# Mutational analysis of a minibinder against peptidyl-prolyl cis-trans isomerase C

The target is peptidyl-prolyl cis-trans isomerase C from an unclassified member of Candidatus Sumerlaeota, and the sequence used may represent one domain of the protein. Its binding site combines loops with neighbouring strands and helices.

Target sequence: MANEVHAFHILVPTEAKALELKSSIEKDGEKFARVAKRNSTCPSSAKGGELGWFSKGQMVPEFETAAFNGEVGKVLGPVKTQFGYHLILVDEVR

Starting minibinder, 94 residues: SALEKLRALIERIMEAVIKIKADKSLSFEQKAKAIRKLNEDNSKEVEKLLIEALKNGDLKAAKELREEMSDKYGGNFRGSPIDPMMNFIIRQYQ

Backbone model:
Amino acid sequence: MANEVHAFHILVPTEAKALELKSSIEKDGEKFARVAKRNSTCPSSAKGGELGWFSKGQMVPEFETAAFNGEVGKVLGPVKTQFGYHLILVDEVR
Amino acid sequence: SALEKLRALIERIMEAVIKIKADKSLSFEQKAKAIRKLNEDNSKEVEKLLIEALKNGDLKAAKELREEMSDKYGGNFRGSPIDPMMNFIIRQYQ
């Protein structure tokens, strides 16, 4: 069981936009970091969507569930939170 | 001012997260519970202070504060609910 994850995210206002971006990464080969820089509404967009390492308890439950239960290396989501729709990429666990 | 109170509150929350994560007497489950409670206990006050600062015309300074906290606290800030909540609220005033 992982105690921390290192993750990236993209936050957008609509599910339709999140699905479009997920498809561009999965089908068109766009890099997650580049898509985040161009589209995410969070300041982490300037860092390619990088959140860094975080533990359980830190993020809202919907995001935490997806990040900690999701497959490493796979684009997760869209995950709806009170803040919008997230795409999540976990690249390392510890 | 509301902005300075907001900065102080965010810093207190971030320092508390750091202390909880470093506390060797706590299990990972205990750390997660403590961090979630800390965020839940403070979320309304963070929101209130941000809205007050924005209503006072401090949009640019609120954006700068958010970037400053991201740089200072890294994943502890970006992996918290504070960052996306600030994003959501700030966008209402742009």
């Amino acid at each position: 069981m992982a105690n921390e994850v290192h993750a990236f995210h993209i936050l957008v206002p609509t599910e339709a936009k999140a699905l479009e971006l997920k498809s561009s990464i999965e089908k068109d080969g766009e890099k997650f970091a580049r898509v985040a820089k161009r589209n995410s509404t969070c300041p982490s967009s300037a860092k390619g969507g990088e959140l860094g390492w975080f533990s359980k308890g830190q993020m809202v439950p919907e995001f935490e569930t997806a990040a900690f239960n999701g497959e490493v290396g796979k684009v997760l989501g869209p995950v709806k939170t009170q803040f919008g729709y997230h795409l999540i990429l976990v690249d390392e666990v510890r | 001012s509301a902005l300075e109170k907001l900065r102080a509150l965010i810093e207190r929350i971030m320092e508390a997260v750091i202390k909880i994560k470093a506390d060797k007497s706590l299990s990972f489950e205990q750390k997660a519970k403590a961090i979630r409670k800390l965020n839940e206990d403070n979320s309304k006050e963070v929101e209130k202070l941000l809205i007050e600062a924005l209503k006072n015309g401090d949009l640019k300074a609120a954006k700068e504060l958010r970037e400053e906290m991201s740089d200072k606290y890294g994943g502890n800030f970006r992996g918290s609910p504070i960052d996306p909540m600030m994003n959501f609220i700030i966008r209402q005033y742009q």

Initially, the binder's first two helices meet target N3, E4, K56 to Q58 and E64. Helix 3 and the following loop lie against target P43, K47 and L51, while helix 4 covers target T41 to P43 and F83. All structures and binding outcomes described here are computational predictions, not measurements. Each variant is built on and compared with the template, meaning the best design up to that point.

## P84H + F88M

Binder P84 and F88, both in helix 4, rest against target F83. With histidine and methionine in their places, the modelled interface improves greatly, and this variant becomes the template. Both new residues still meet F83, while binder N76 and the G75 backbone gain hydrogen bonds to target Q58. Binder P81 shifts from target F83 to V60. The binder may settle into a better position, although neither mutation can be credited alone.

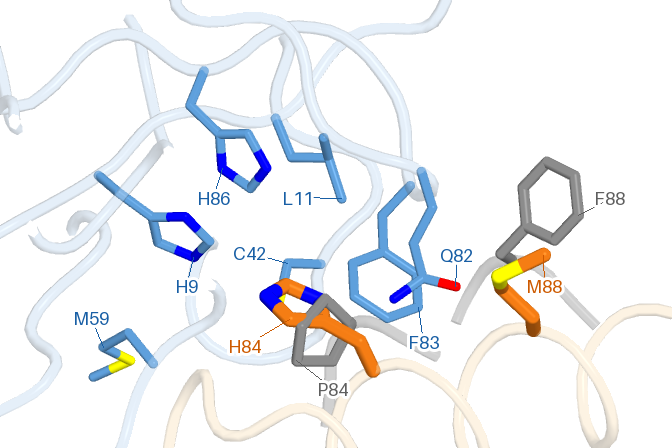
P84H + F88M near target F83 and H86, with old side chains gray, new ones orange and target residues blue. Dashes in these pictures mark polar contacts in a single prediction; some don't hold up in repeat predictions, and the text doesn't count them.

## F28M + R36M

In helix 2, binder F28 contacts target N3 and K56, and R36 forms a salt bridge with target E64. Changing both to methionine makes the design far less likely to bind, by the model. No reliable binding arrangement emerges. Loss of the charge pair is a plausible cause, since methionine offers length without positive charge.

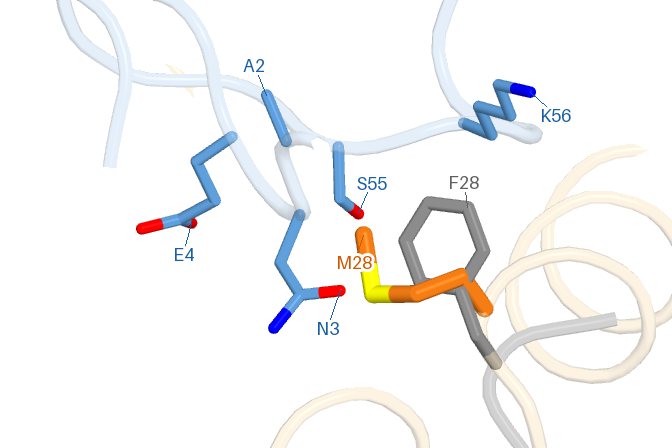
F28M, laid onto the earlier design's pose, near target N3 and K56.

## S80T

Binder loop residue S80 only grazes target Q58 and M59. Threonine is predicted to stabilize the complex substantially and is carried forward. Its own contacts remain marginal, but binder R36 gains a hydrogen bond to the target M59 backbone. The branched side chain may restrict the loop to a useful shape; local contacts alone do not explain so large a gain.

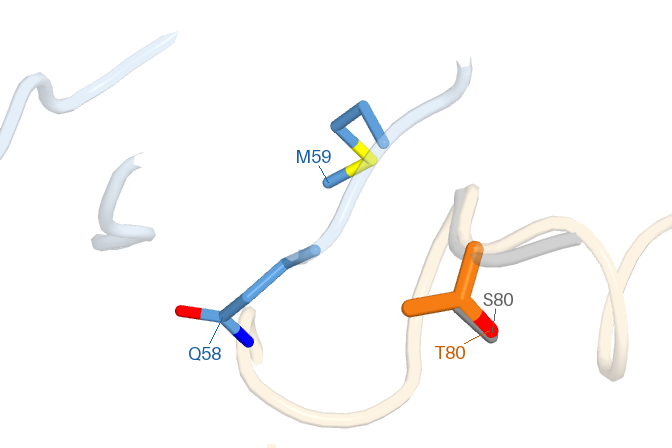
S80T beside target Q58 and M59.

## H84F

Binder H84, which leans on target F83, becomes phenylalanine. The modelled interface deteriorates sharply. The new ring reaches target H9, C42 and H86 as well as F83, while binder N76 loses its hydrogen bond to target Q58. A larger, rigid, nonpolar ring may suit this histidine-lined region poorly, despite touching more of it.

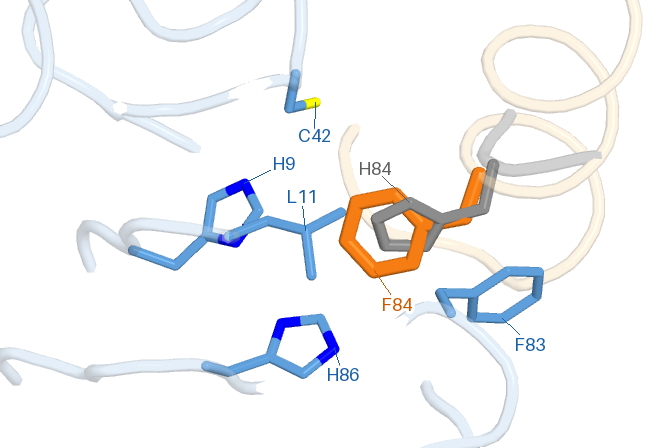
H84F among target H9, C42, F83 and H86.

## F28N + N39L

These helix 2 mutations replace binder F28, which lies against target N3, and N39, which skims target G57 and Q58. The model rates the variant more likely to bind, and both mutations enter the template. N28 hydrogen-bonds to N3, while L39 and binder T80 settle against Q58, although binder N76 loses its bond there. A polar partner for N3 and closer packing around Q58 could each contribute.

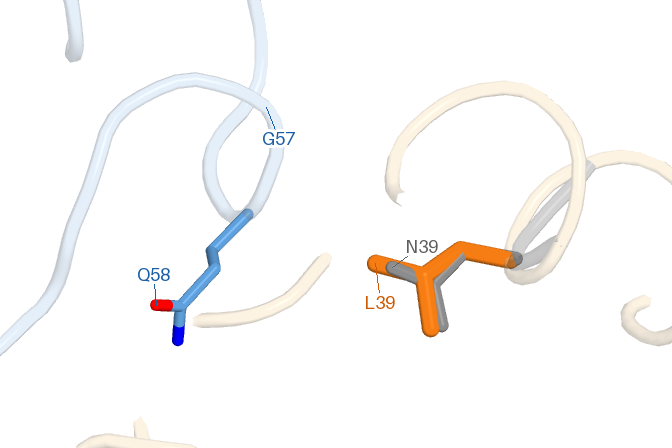
N39L next to target G57 and Q58.

## H84F with N28 and L39 present

In the updated template, binder H84 still contacts target F83 and is again replaced by phenylalanine. The mutation is predicted to destabilize the complex. F84 once more extends to target H9, C42 and H86, and binder N87 gains a hydrogen bond to the target T41 backbone. A setback in both backgrounds strengthens the inference that the phenyl ring fits poorly here.

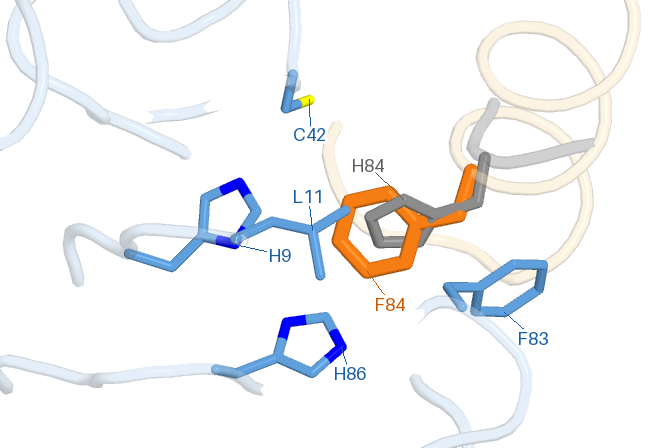
H84F with target H9, L11, C42, F83 and H86.

## N28K + G75F

Binder N28 hydrogen-bonds to target N3, while the backbone of loop residue G75 bonds to target Q58 and the L51 backbone. With lysine and phenylalanine substituted, predicted binding becomes much less likely. K28 keeps the N3 bond, but F75 loses the glycine's bonds, and binder K21 loses its salt bridge to target E4. A bulky side chain probably prevents the close backbone approach that glycine permits.

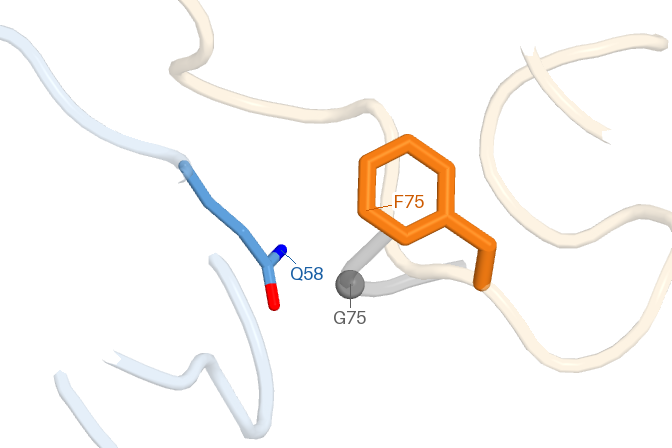
G75F near target Q58, with the old binder laid onto the new pose.

## K21N + R91Q

Binder K21, in helix 1, forms a salt bridge with target E4 and a hydrogen bond with Q58; R91, in helix 4, merely brushes target T41. The modelled interface deteriorates when they become asparagine and glutamine. N21 bonds to target S55 instead, and Q91 remains peripheral. The loss of lysine's reach and charge seems the likelier cause.

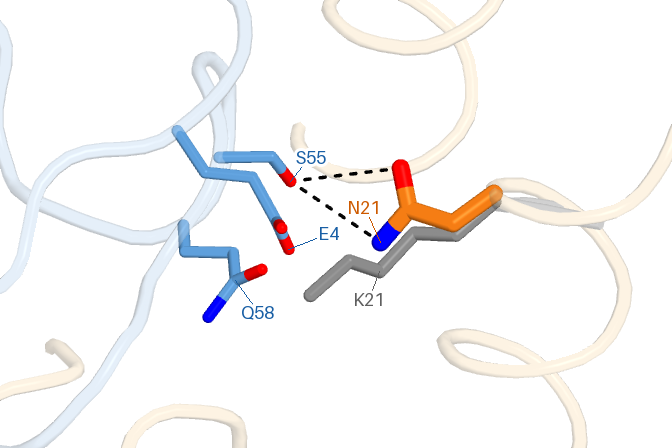
K21N with target E4, S55 and Q58.

## R66Y + N76D

Binder R66, in helix 3, sits against target P43, and loop residue N76 lightly touches target W53 and Q58. Introducing tyrosine and aspartate leaves the design less likely to bind, by the model. Y66 retains P43, the D76 backbone bonds to Q58, and further hydrogen bonds appear elsewhere. These contacts do not explain the decline, though the binder's more negative charge might matter.

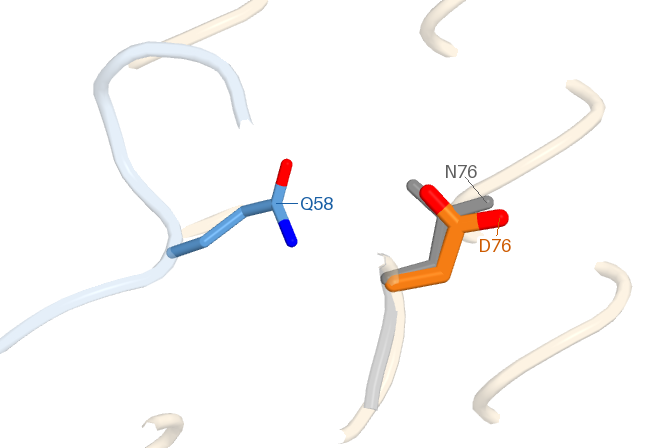
N76D beside target Q58.

## R66P + P81K

Proline replaces binder R66, next to target P43, and lysine replaces P81, which meets target V60 from the start of helix 4. The pair is predicted to destabilize the complex severely. P66 makes no persistent target contact, whereas K81 reaches V60 and F83. Proline may disrupt helix 3, and lysine may be costly to place against this hydrophobic patch.

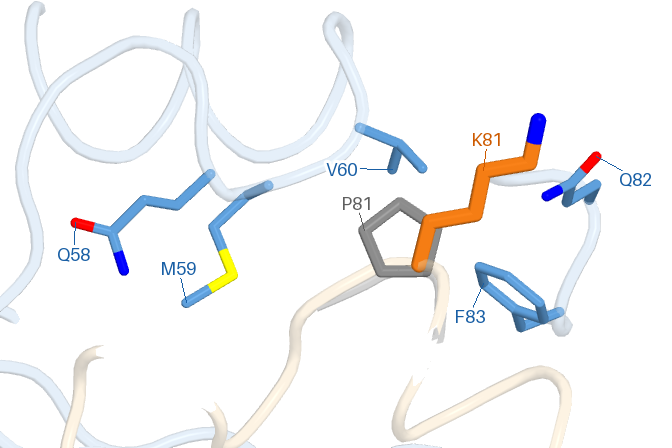
P81K near target V60 and F83.

## G74F + G75W

Binder G74 lies at the edge of target L51, and G75 makes backbone hydrogen bonds to target L51 and Q58. With aromatic residues at both loop positions, the modelled interface deteriorates drastically. The binder can no longer be placed with confidence. As with G75F, added bulk probably obstructs the approach or distorts a turn that depends on glycine's flexibility.

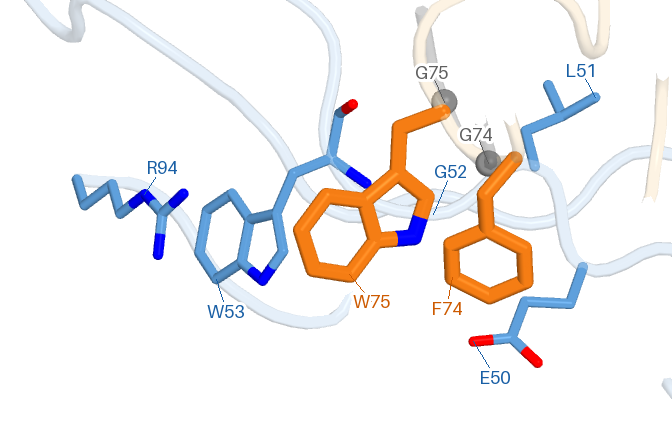
G74F + G75W near target E50, L51, G52 and W53.

## G79M + T80N

Further along the binder loop, G79 has slight contact with target L51 and M59, and T80 rests on target Q58. The methionine and asparagine variant is far less likely to bind, according to the model. M79 reaches target H9, L51, M59, F63 and H86, but N80 only skims Q58, and binder R36 loses its bond to the M59 backbone. Either crowding by methionine or removal of the favourable threonine could be responsible.

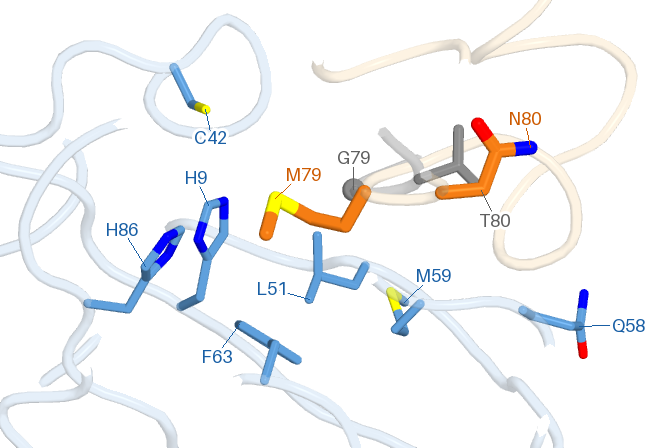
G79M + T80N among target H9, L51, Q58, M59, F63 and H86.

## L39I + M88N

Binder L39, against target Q58, becomes isoleucine, and M88, against target F83, becomes asparagine. The modelled interface is essentially unchanged in quality, and the template is retained. I39 preserves the Q58 contact, while N88 scarcely reaches F83. Close packing at position 88 therefore seems dispensable, unless the mutations offset each other.

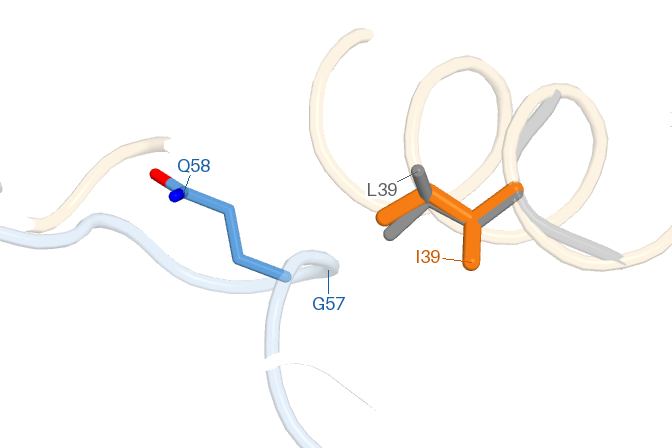
L39I beside target G57 and Q58.

## R36L + R66N

Binder R36 lies across target G57 and P61, bonds to the M59 backbone and pairs with E64, while binder R66 contacts target P43. Replacement by leucine and asparagine is predicted to destabilize the complex greatly. No dependable bound structure results. The same happens with F28M + R36M, which points to the loss of R36, although neither variant isolates it.

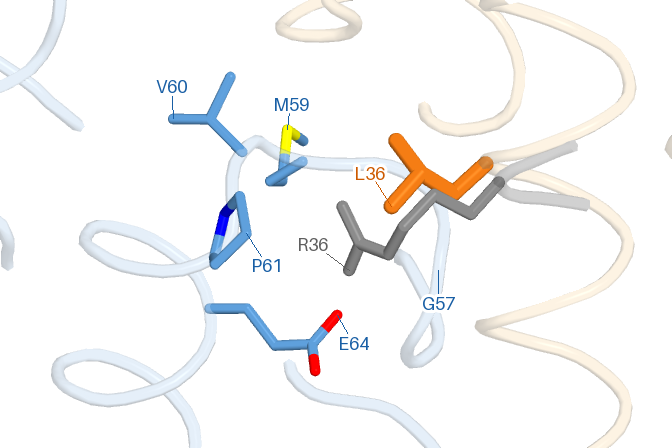
R36L, laid onto the earlier design's pose, near target G57, M59, P61 and E64.

## I35Y + T80S

Binder I35, in helix 2, covers target G57 and Q58, and T80 also adjoins Q58. With tyrosine at 35 and serine restored at 80, the modelled interface deteriorates markedly. Y35 keeps the same partners, but S80 makes only faint contact. Binder K21 and G75 lose their hydrogen bonds to Q58, although N76 regains its own. Tyrosine may crowd this network, and reversing S80T probably carries a separate cost.

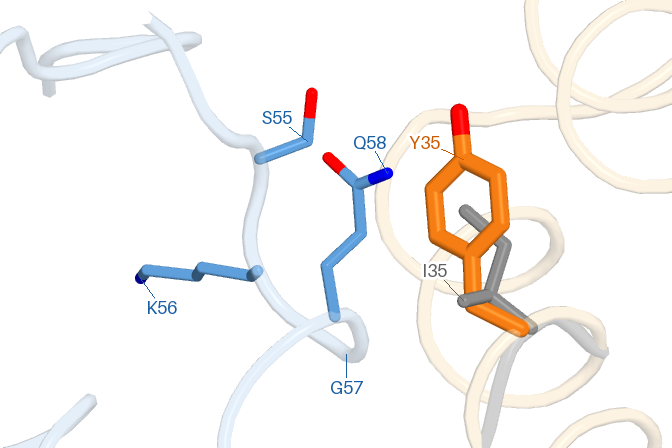
I35Y alongside target S55 to Q58.

## N28S + H84M

Serine replaces binder N28, a hydrogen-bond partner of target N3, and methionine replaces H84 beside target F83. By the model, the variant is about as likely to bind as the template, which stays in place. S28 maintains the N3 bond, and M84 contacts target H9, L11, C42 and F83. Flexible methionine may adapt where phenylalanine cannot, though its wider contact brings no evident benefit.

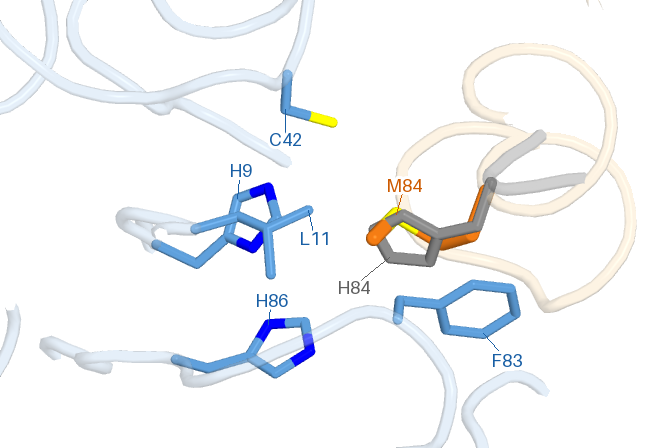
H84M among target H9, L11, C42 and F83.

## K21L

Binder K21, which engages target E4 and Q58, is now mutated alone, to leucine. A large destabilization of the complex is predicted. L21 only brushes target S55 and Q58, and binder G75 also loses its bond to Q58. Together with the K21N variant, this suggests that the position needs a long, positively charged hydrogen-bond donor.

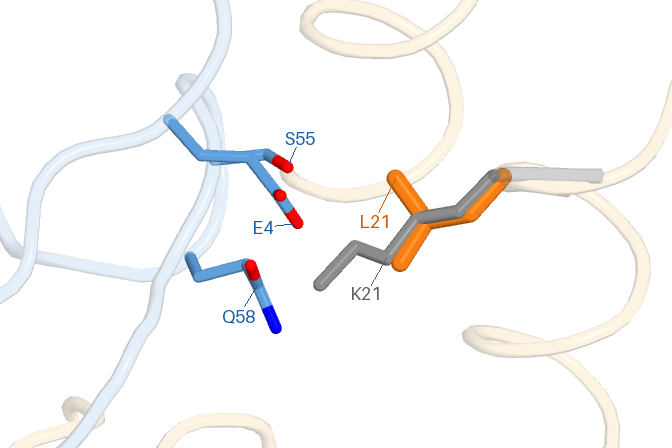
K21L near target E4, S55 and Q58.

## H84D

Aspartate takes the place of binder H84 against target F83. The model finds this variant far less likely to bind and gives it no trustworthy placement. Burying a carboxylate beside an aromatic ring would require shedding water with little compensation, which may explain why this position accepts histidine or methionine but not aspartate.

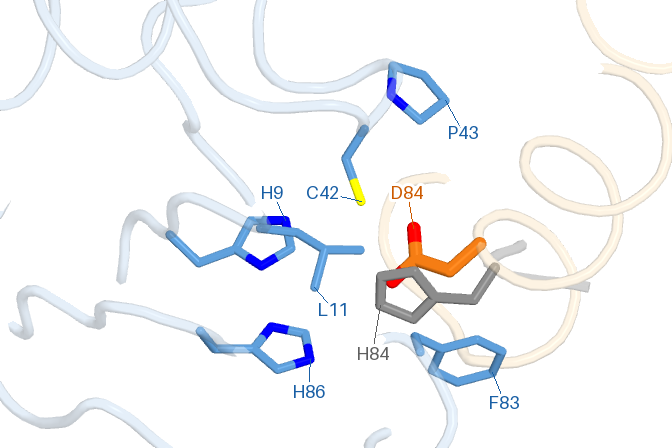
H84D near target H9, C42, F83 and H86.

## The final design and what the target favours

The best design overall carries F28N + N39L + S80T + P84H + F88M. It has a confidently modelled interface and is predicted to be far more likely to bind than the starting minibinder.

Final sequence: SALEKLRALIERIMEAVIKIKADKSLSNEQKAKAIRKLLEDNSKEVEKLLIEALKNGDLKAAKELREEMSDKYGGNFRGTPIDHMMNMIIRQYQ

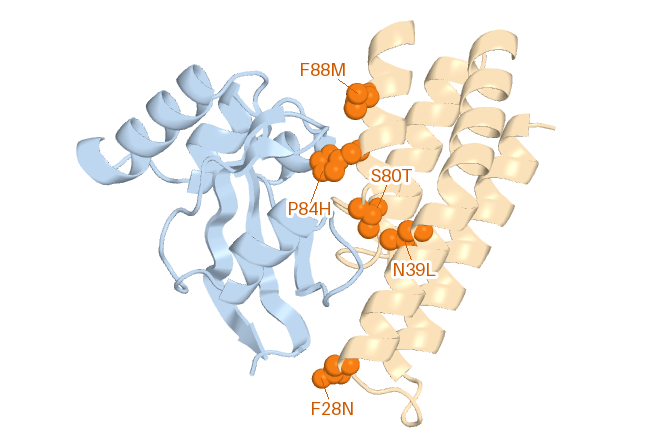
The whole final complex, with the target pale blue, the binder pale orange and side chains that differ from the start as orange spheres.

The predictions favour a binder that surrounds target Q58 and pairs with the acidic residues E4 and E64. Lysine at binder position 21 links E4 with Q58, and arginine at 36 links E64 with the M59 backbone. Aliphatic side chains at 35 and 39, threonine at 80 and a glycine backbone at 75 complete the enclosure of Q58. Single mutations support K21 and T80, whereas the other preferences are inferred from paired changes.

Elsewhere, the favoured design sets P81 against target V60, H84 and M88 against target F83, and R66 against target P43. Binder E67 and D71 form salt bridges with target K47, but their importance is untested. Histidine suits position 84 and methionine appears tolerated, while a small polar residue serves at 28 and position 88 seems permissive.

The predictions argue against removing the positive charges at 21 and 36, adding bulk at 35 or the loop glycines, and placing phenylalanine or aspartate at 84. Proline within helix 3 and lysine at 81 are also suspect. Reaching toward target H9 and H86 yields no predicted gain in these variants, so preserving the arrangement around Q58 appears more valuable than enlarging the interface.